Q: A tryptophan sits in a loop of this target, a bacterial DUF4159 domain-containing protein, at the site a nanobody is modelled to cover.

The target is: MLQGKRIISRRRFISLGLGLAAGVLFPSFKSPLSASFPQFFFTQIKYQGGEWDPNPQLLDSLMEELDLRTSIRGKKERRIITLSDPDLFFCPLLYMAGKYEFDPFTPKEKETLKRFLTYGGFLLAEDTMGVKGFGFDKSFRREINQIFPNQELTRLPPDHSVYRSFYLMETLGGRQRVNPYLEGITVDQWTPVIYSQNDLSGAWARDRFGKWINPCVPGGEPQRSSALKAGINIIVYSLASDYKKDLVHHPFIKRRLNL

The starting nanobody is: EVQLVESGGGLVQPGGSLRLSCAASRYFYIILFMYWVRQAPGKGLEWVSEIETMSGDTKYPDSVKGRFTISRDNAKNTLYLQMNSLRPEDTAVYYCAADVFVIGPLGAELILYRGQGTLVTVSS

Backbone model:
Amino acid sequence: MLQGKRIISRRRFISLGLGLAAGVLFPSFKSPLSASFPQFFFTQIKYQGGEWDPNPQLLDSLMEELDLRTSIRGKKERRIITLSDPDLFFCPLLYMAGKYEFDPFTPKEKETLKRFLTYGGFLLAEDTMGVKGFGFDKSFRREINQIFPNQELTRLPPDHSVYRSFYLMETLGGRQRVNPYLEGITVDQWTPVIYSQNDLSGAWARDRFGKWINPCVPGGEPQRSSALKAGINIIVYSLASDYKKDLVHHPFIKRRLNL
Amino acid sequence: EVQLVESGGGLVQPGGSLRLSCAASRYFYIILFMYWVRQAPGKGLEWVSEIETMSGDTKYPDSVKGRFTISRDNAKNTLYLQMNSLRPEDTAVYYCAADVFVIGPLGAELILYRGQGTLVTVSS
């Protein structure tokens, strides 16, 4: 319980197993059949008509950071699926990226993606070229507008929880810095779609010798660090929606308030 | 850092209305649920409303359904409770509370934060 109820302890979010959990934290109320947080698979969409895999070496650094900094256990193996794969509904996050124009989604694919995003799924999309109105950006804005005609893909406000879902983010960039912000589609009070033109995954990519494939411009290695932090924050943001789907109703609010 | 500060309590006659507010300091973390709960003198804690932040869905117990409305203004990061047709049995300290999703050292958790409360007195 918070002393004074006006102060939040950062220890609860960064603590490495010390007594902070015992002082102010409530136990998890996941079902008895659930263990700690499940293993995370990075799931990437293979789509038609463009080049769907601009940064095939993106995974190792991101999963290493996830394993080192969080209790989330990330698999160092990408899951690659299409929008016709029924297993997509078991994925908390889908990743989609490219440089070039791509074929319109079929009506079935649009319906499936809309259903996935409406019922707690999450999409991270990236234009790795970073040119507004051209290539991947043109195709993605066309397709996402057809899926969400009543919501606009627009700049996320600076106080959006994705910028603080795990790390406190003060700067943003990737392999490049086209925008110092993320864009997204917000439905009601949640953002199931986040979009970057900074090529975050280009900043994550390492070759087989463990060396960074791309420099980060203009900010150098501090900008790469911000890209890795953004990746972790986005993963954590996506998992909150998945966690909500598993929640059992909690009728004992009195006990949880420790009164 | 989530800080919850309630306001809007006071004295009101039976049949009257009040609107409670709860200011959250900012969006530091993912908030999954927000609540209003109350504690009448000499009684235990009673849940009076819930809003799910992702969907905006609301829930109420029968004791207040139709009279109380929870709402949230994301732009101002403020939770509201509109209380209509107030009765003497609604007299209580009203608390704002929030369930915050975190990834802790032992896995996913919800951390419940509570404000200090605001007193509502319904009497002639």

How should I read the comparisons?

A: The complexes and the effects on binding are all computed, with nothing measured. Each mutant is compared with the baseline, the best design so far. Numbering runs sequentially along each chain and follows no antibody scheme.

Q: Does Y35W, in CDR1, compromise recognition of the target?

A: Yes, predicted recognition is compromised. Binder Y35 rests against target I253, whereas the tryptophan mutant cannot be placed reliably. The larger ring may not fit there. Y35 stays.

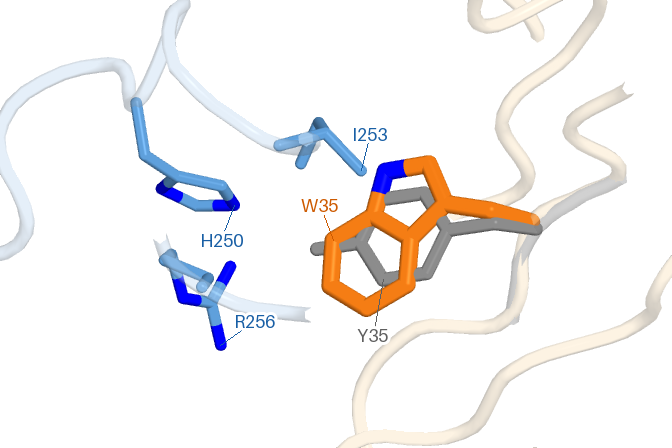
Y35W overlaid on the baseline pose near target H250, I253 and R256, with the old side chain gray, the new one orange and target residues blue. Each close-up shows one of several predicted models, with close polar atoms joined by dashes; the text follows the consensus of the predictions, so the two can differ.

Q: Does I103T, in CDR3, raise, lower or preserve binding?

A: It lowers predicted binding sharply. Binder I103 sits among target F37, I72 and V236, and with threonine no dependable arrangement emerges. A smaller side chain bearing a hydroxyl probably suits this greasy patch poorly.

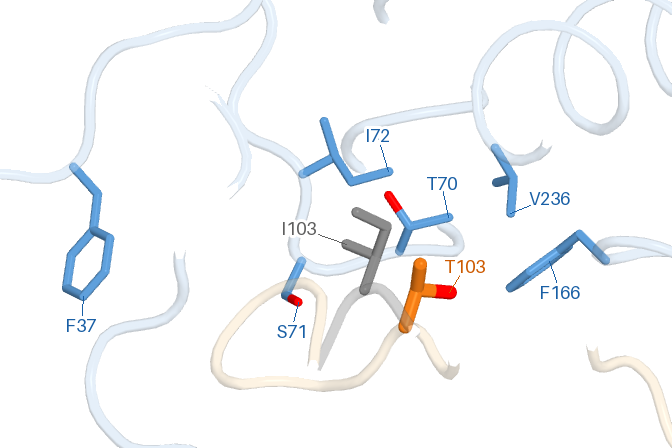
I103T with target F37, I72, F166 and V236.

Q: Is M54D, in CDR2, enhancing, neutral or detrimental for affinity?

A: Strongly detrimental, by prediction. Binder M54 lies against the target's loop tryptophan, W190, along with S241 and K244. The mutant's placement is uncertain. Despite the nearby lysine, a short, charged aspartate seems a poor substitute for methionine's nonpolar surface.

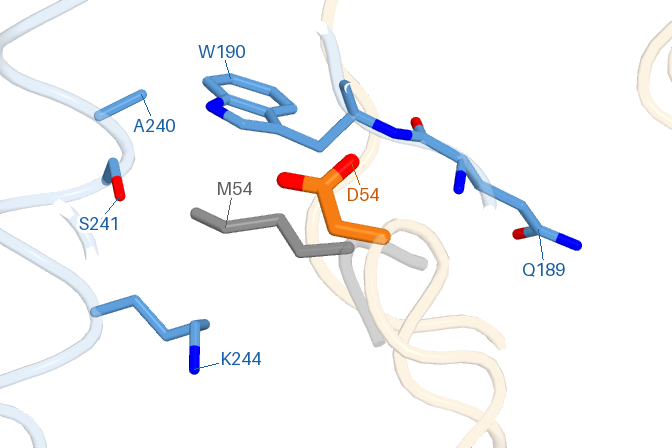
M54D overlaid on the baseline pose near target W190, S241 and K244.

Q: Which direction does binding move with D99P, in CDR3?

A: Far downward in the prediction. Binder D99 forms a salt bridge with target R256, and the mutant has no trustworthy pose. Proline removes the charge and restricts the backbone, and either could be responsible.

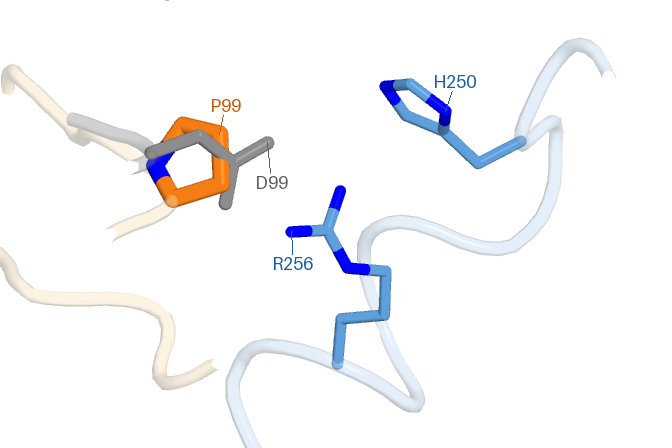
D99P overlaid on the baseline pose near target H250 and R256.

Q: Does Y29G, in CDR1, compromise recognition?

A: No, predicted recognition improves greatly, and this mutant becomes the baseline. The tyrosine only grazes target S161 and R164, while glycine makes a hydrogen bond from its backbone to that of R164. The nanobody repositions, bringing binder F28 against target L168 and binder L32 against target Y243. Having no side chain probably lets the loop approach more closely.

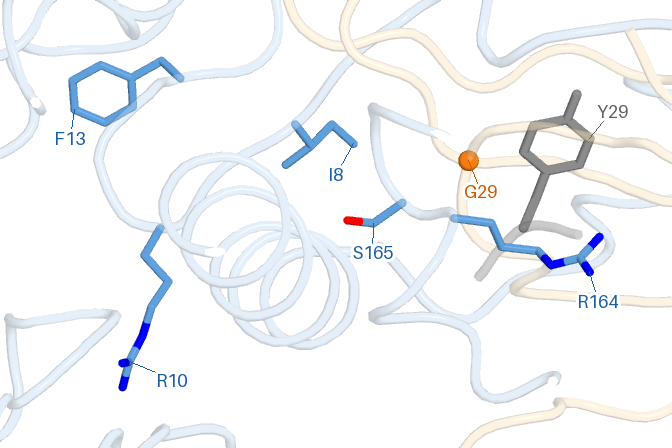
Y29G with target R164 and S165.

Q: Does T53S, in CDR2, raise, lower or preserve binding?

A: It roughly preserves predicted binding. Both side chains merely brush target Q189, so threonine's methyl appears to matter little. Binder L45 loses its contact with target L259 at no evident cost. The baseline keeps T53.

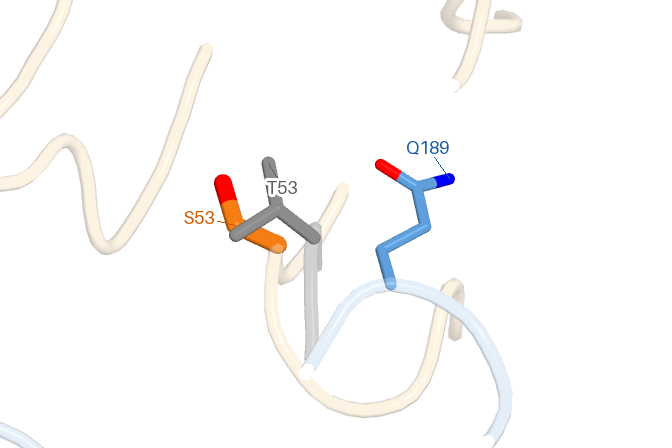
T53S beside target Q189.

Q: How would you classify F101A, in CDR3: enhancing, neutral or detrimental?

A: Severely detrimental to predicted affinity. The ring of binder F101 covers target L239, A240 and Y243, all helical residues. With alanine, the complex cannot be modelled with confidence, presumably because a methyl leaves most of that surface uncovered.

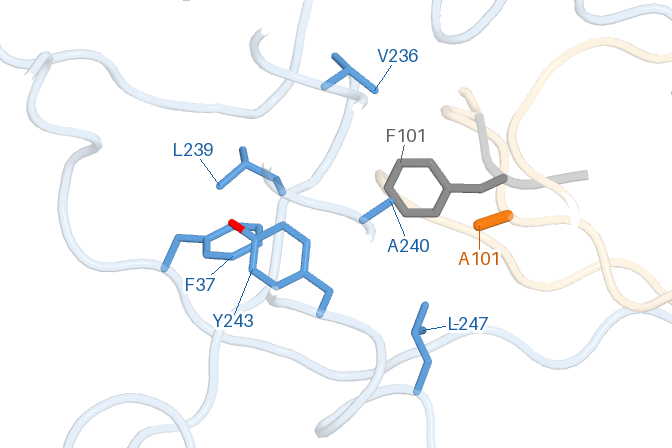
F101A with target L239, A240 and Y243.

Q: Which way does binding move with G29S?

A: Steeply downward, as modelled. The backbone hydrogen bond with target R164 gives way to a glancing touch, and the pose changes. Binder Y27, L45 and I103 lose their packing against target R164, L259 and F166, respectively. Since serine and tyrosine both fare much worse than glycine, this position may need glycine's compactness or backbone freedom.

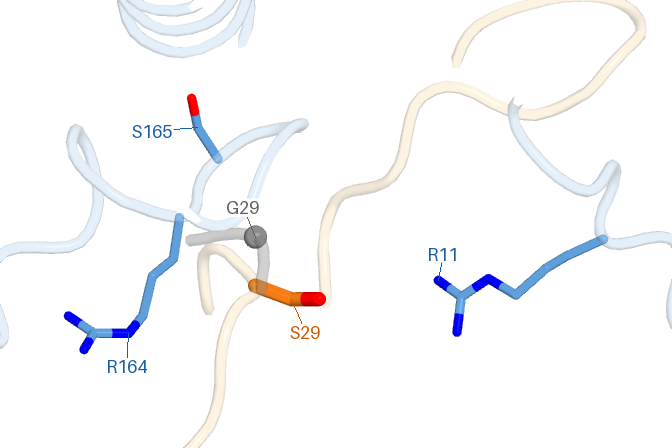
G29S with target R11, R164 and S165.

Q: Does F28I, in CDR1, compromise recognition?

A: No, recognition is predicted to improve, and F28I joins Y29G in the baseline. Phenylalanine contacts target Y167 and L168, while isoleucine, in an adjusted pose, contacts F166 and L168. The smaller, branched side chain may nest better against this hydrophobic loop.

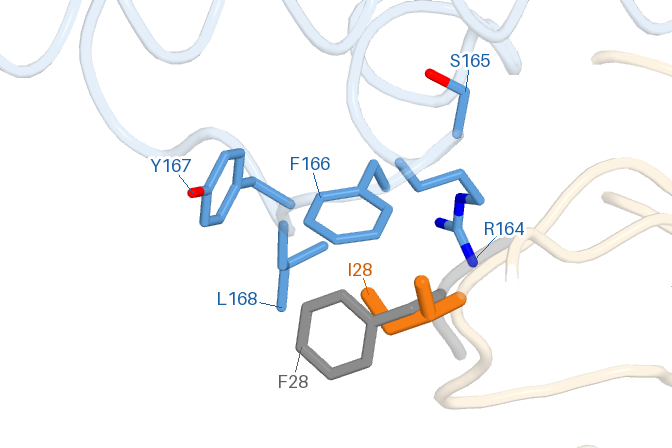
F28I with target F166, Y167 and L168.

Q: Does I28W raise, lower or preserve binding?

A: It lowers predicted binding. Tryptophan keeps target L168 but loses F166, the nanobody moves, and the backbone of binder Y27 no longer hydrogen-bonds to target R164. Both aromatics trail isoleucine, suggesting that shape matters more here than hydrophobic bulk.

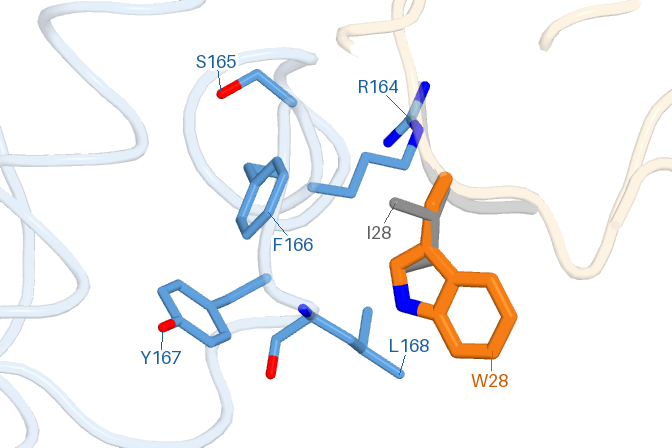
I28W with target R164, F166 and L168.

Q: Is M54E enhancing, neutral or detrimental?

A: Detrimental to computed affinity. Glutamate still lies against target W190 and K244, and even forms a salt bridge with the lysine. However, it loses the S241 contact and the backbone hydrogen bond that methionine has with target Q189 in this baseline. Binder L112 also trades target R256 for F29. As with aspartate, the cost of partly burying a charge may outweigh any attraction.

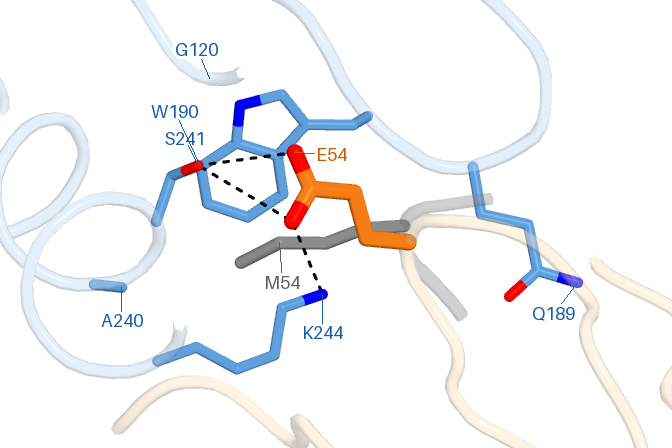
M54E with target Q189, W190, S241 and K244.

Q: Where does binding go with L110N, in CDR3?

A: Downward, by prediction. Asparagine retains leucine's contact with target Y243, and its backbone gains a hydrogen bond to R256. The nanobody shifts, bringing binder I111 and L112 to target R6 and I7. Meanwhile, binder I30 leaves target W190 and A240, and binder M54 leaves target S241. The new contacts apparently fail to repay those losses.

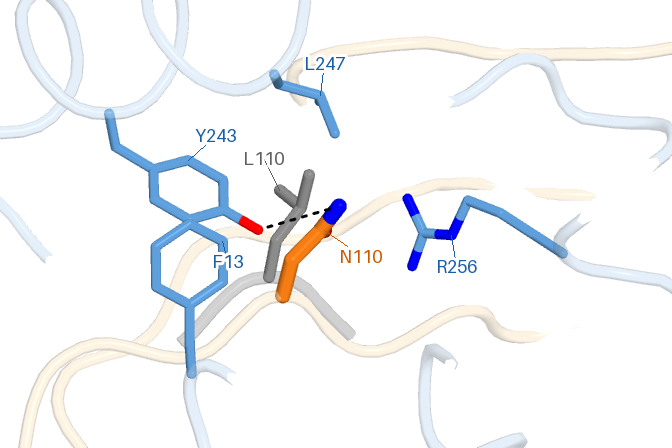
L110N with target Y243, L247 and R256.

Q: Does I30F, in CDR1, compromise recognition?

A: Yes, predicted recognition suffers badly. Isoleucine fits among target S161, S165, W190, Y237 and A240. Phenylalanine keeps them all and adds V236, while binder Y27 and G29 gain hydrogen bonds to target R164. These contacts do not explain the drop, though crowding by the ring is one possibility.

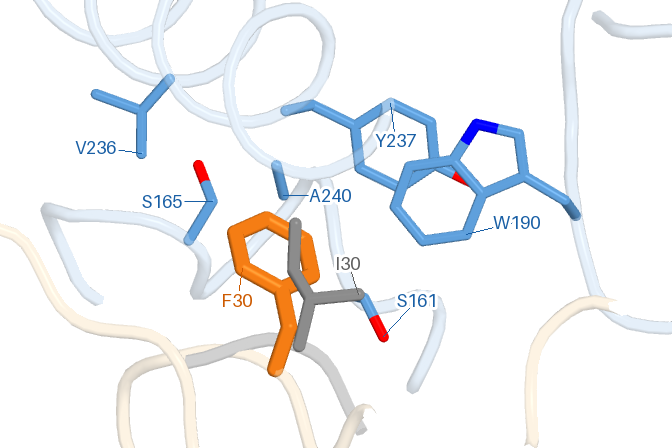
I30F with target S161, S165, W190, V236, Y237 and A240.

Q: Does Y27F, also in CDR1, raise, lower or preserve binding?

A: It more or less preserves modelled binding. Either residue leans on target R164 and hydrogen-bonds to it through the backbone, so the hydroxyl looks dispensable. As the pose adjusts, binder R72 engages target Q189 and binder L110 parts from target Y243. The baseline retains Y27.

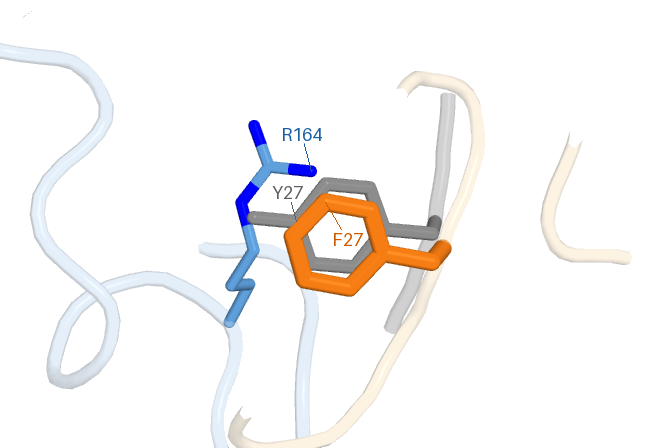
Y27F beside target R164.

Q: Would you call L110W enhancing, neutral or detrimental?

A: Highly detrimental to expected affinity. Tryptophan reaches target R10 and L247 as well as Y243, but the nanobody is displaced. Binder I30 loses target W190 and A240, and binder Y27 loses its backbone hydrogen bond to target R164. Both replacements for L110 disturb CDR1 contacts, which suggests that leucine better accommodates the overall fit.

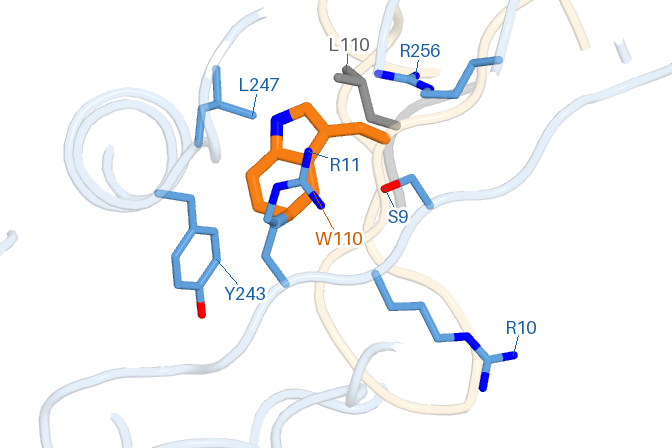
L110W with target R10, Y243 and L247.

Q: Which direction does binding move with Y113N, in CDR3?

A: Nowhere much; predicted binding stays flat. The pose changes, but neither residue holds a consistent contact with the target in this comparison, which probably explains the tolerance. The mutation is not carried forward.

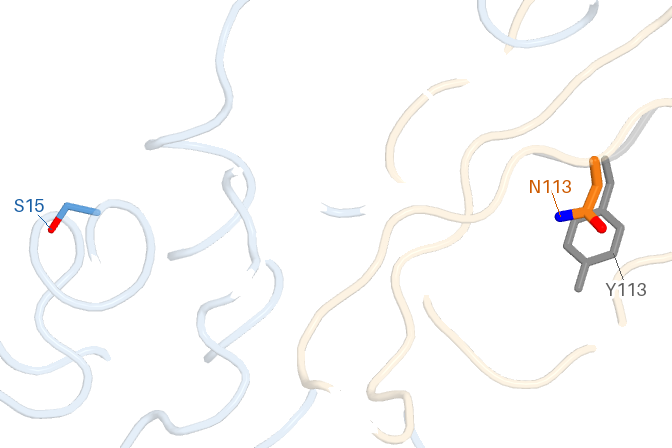
Y113N with target S15.

Q: Does M54W compromise recognition?

A: No, predicted recognition improves, and the baseline takes on M54W. Tryptophan keeps the backbone hydrogen bond with target Q189 and the packing against W190 and K244, exchanging S241 for L247. In the altered pose, binder L32, V37 and K59 gain target W190, I253 and H250, respectively. Binder I30 loses target A240, and binder E52 loses its packing and salt bridge with target K244. Taken with methionine and the two acids, this suggests a preference for a large, uncharged, mostly nonpolar side chain.

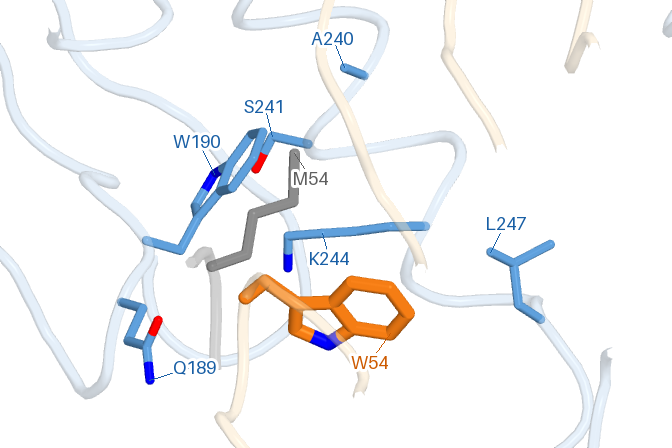
M54W with target Q189, W190, K244 and L247.

Q: Which design comes out best overall?

A: The one carrying F28I, Y29G and M54W. It is predicted to bind far better than the start, and its interface is modelled with confidence.

Its sequence is: EVQLVESGGGLVQPGGSLRLSCAASRYIGIILFMYWVRQAPGKGLEWVSEIETWSGDTKYPDSVKGRFTISRDNAKNTLYLQMNSLRPEDTAVYYCAADVFVIGPLGAELILYRGQGTLVTVSS

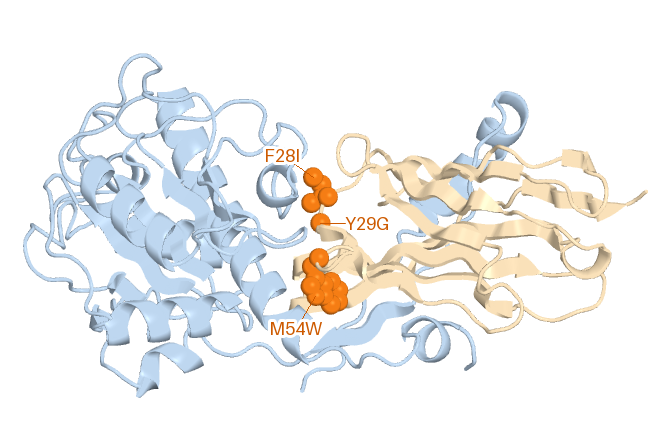
The whole final complex, with the target pale blue, the binder pale orange and the side chains that differ from the start as orange spheres.

Q: What does this target want from a binder?

A: In CDR1, the predictions favor glycine at 29, pairing with the backbone of target R164. They favor isoleucine on either side of it, at 28 against target F166 and L168, and at 30 against W190 and Y237. In CDR2, they favor tryptophan at 54, spread over target W190, K244 and L247.

In CDR3, they favor aspartate at 99 opposite target R256, phenylalanine at 101 over L239, A240 and Y243, isoleucine at 103 against I72 and V236, and leucine at 110 beside Y243. Binder positions 27, 53 and 113 tolerate the mutations tried.

The predictions disfavor acids at 54, proline at 99, smaller or polar substitutes for the CDR3 hydrophobic residues, and extra bulk at 28, 29, 30, 35 or 110. An added contact or salt bridge is not enough on its own to improve predicted binding.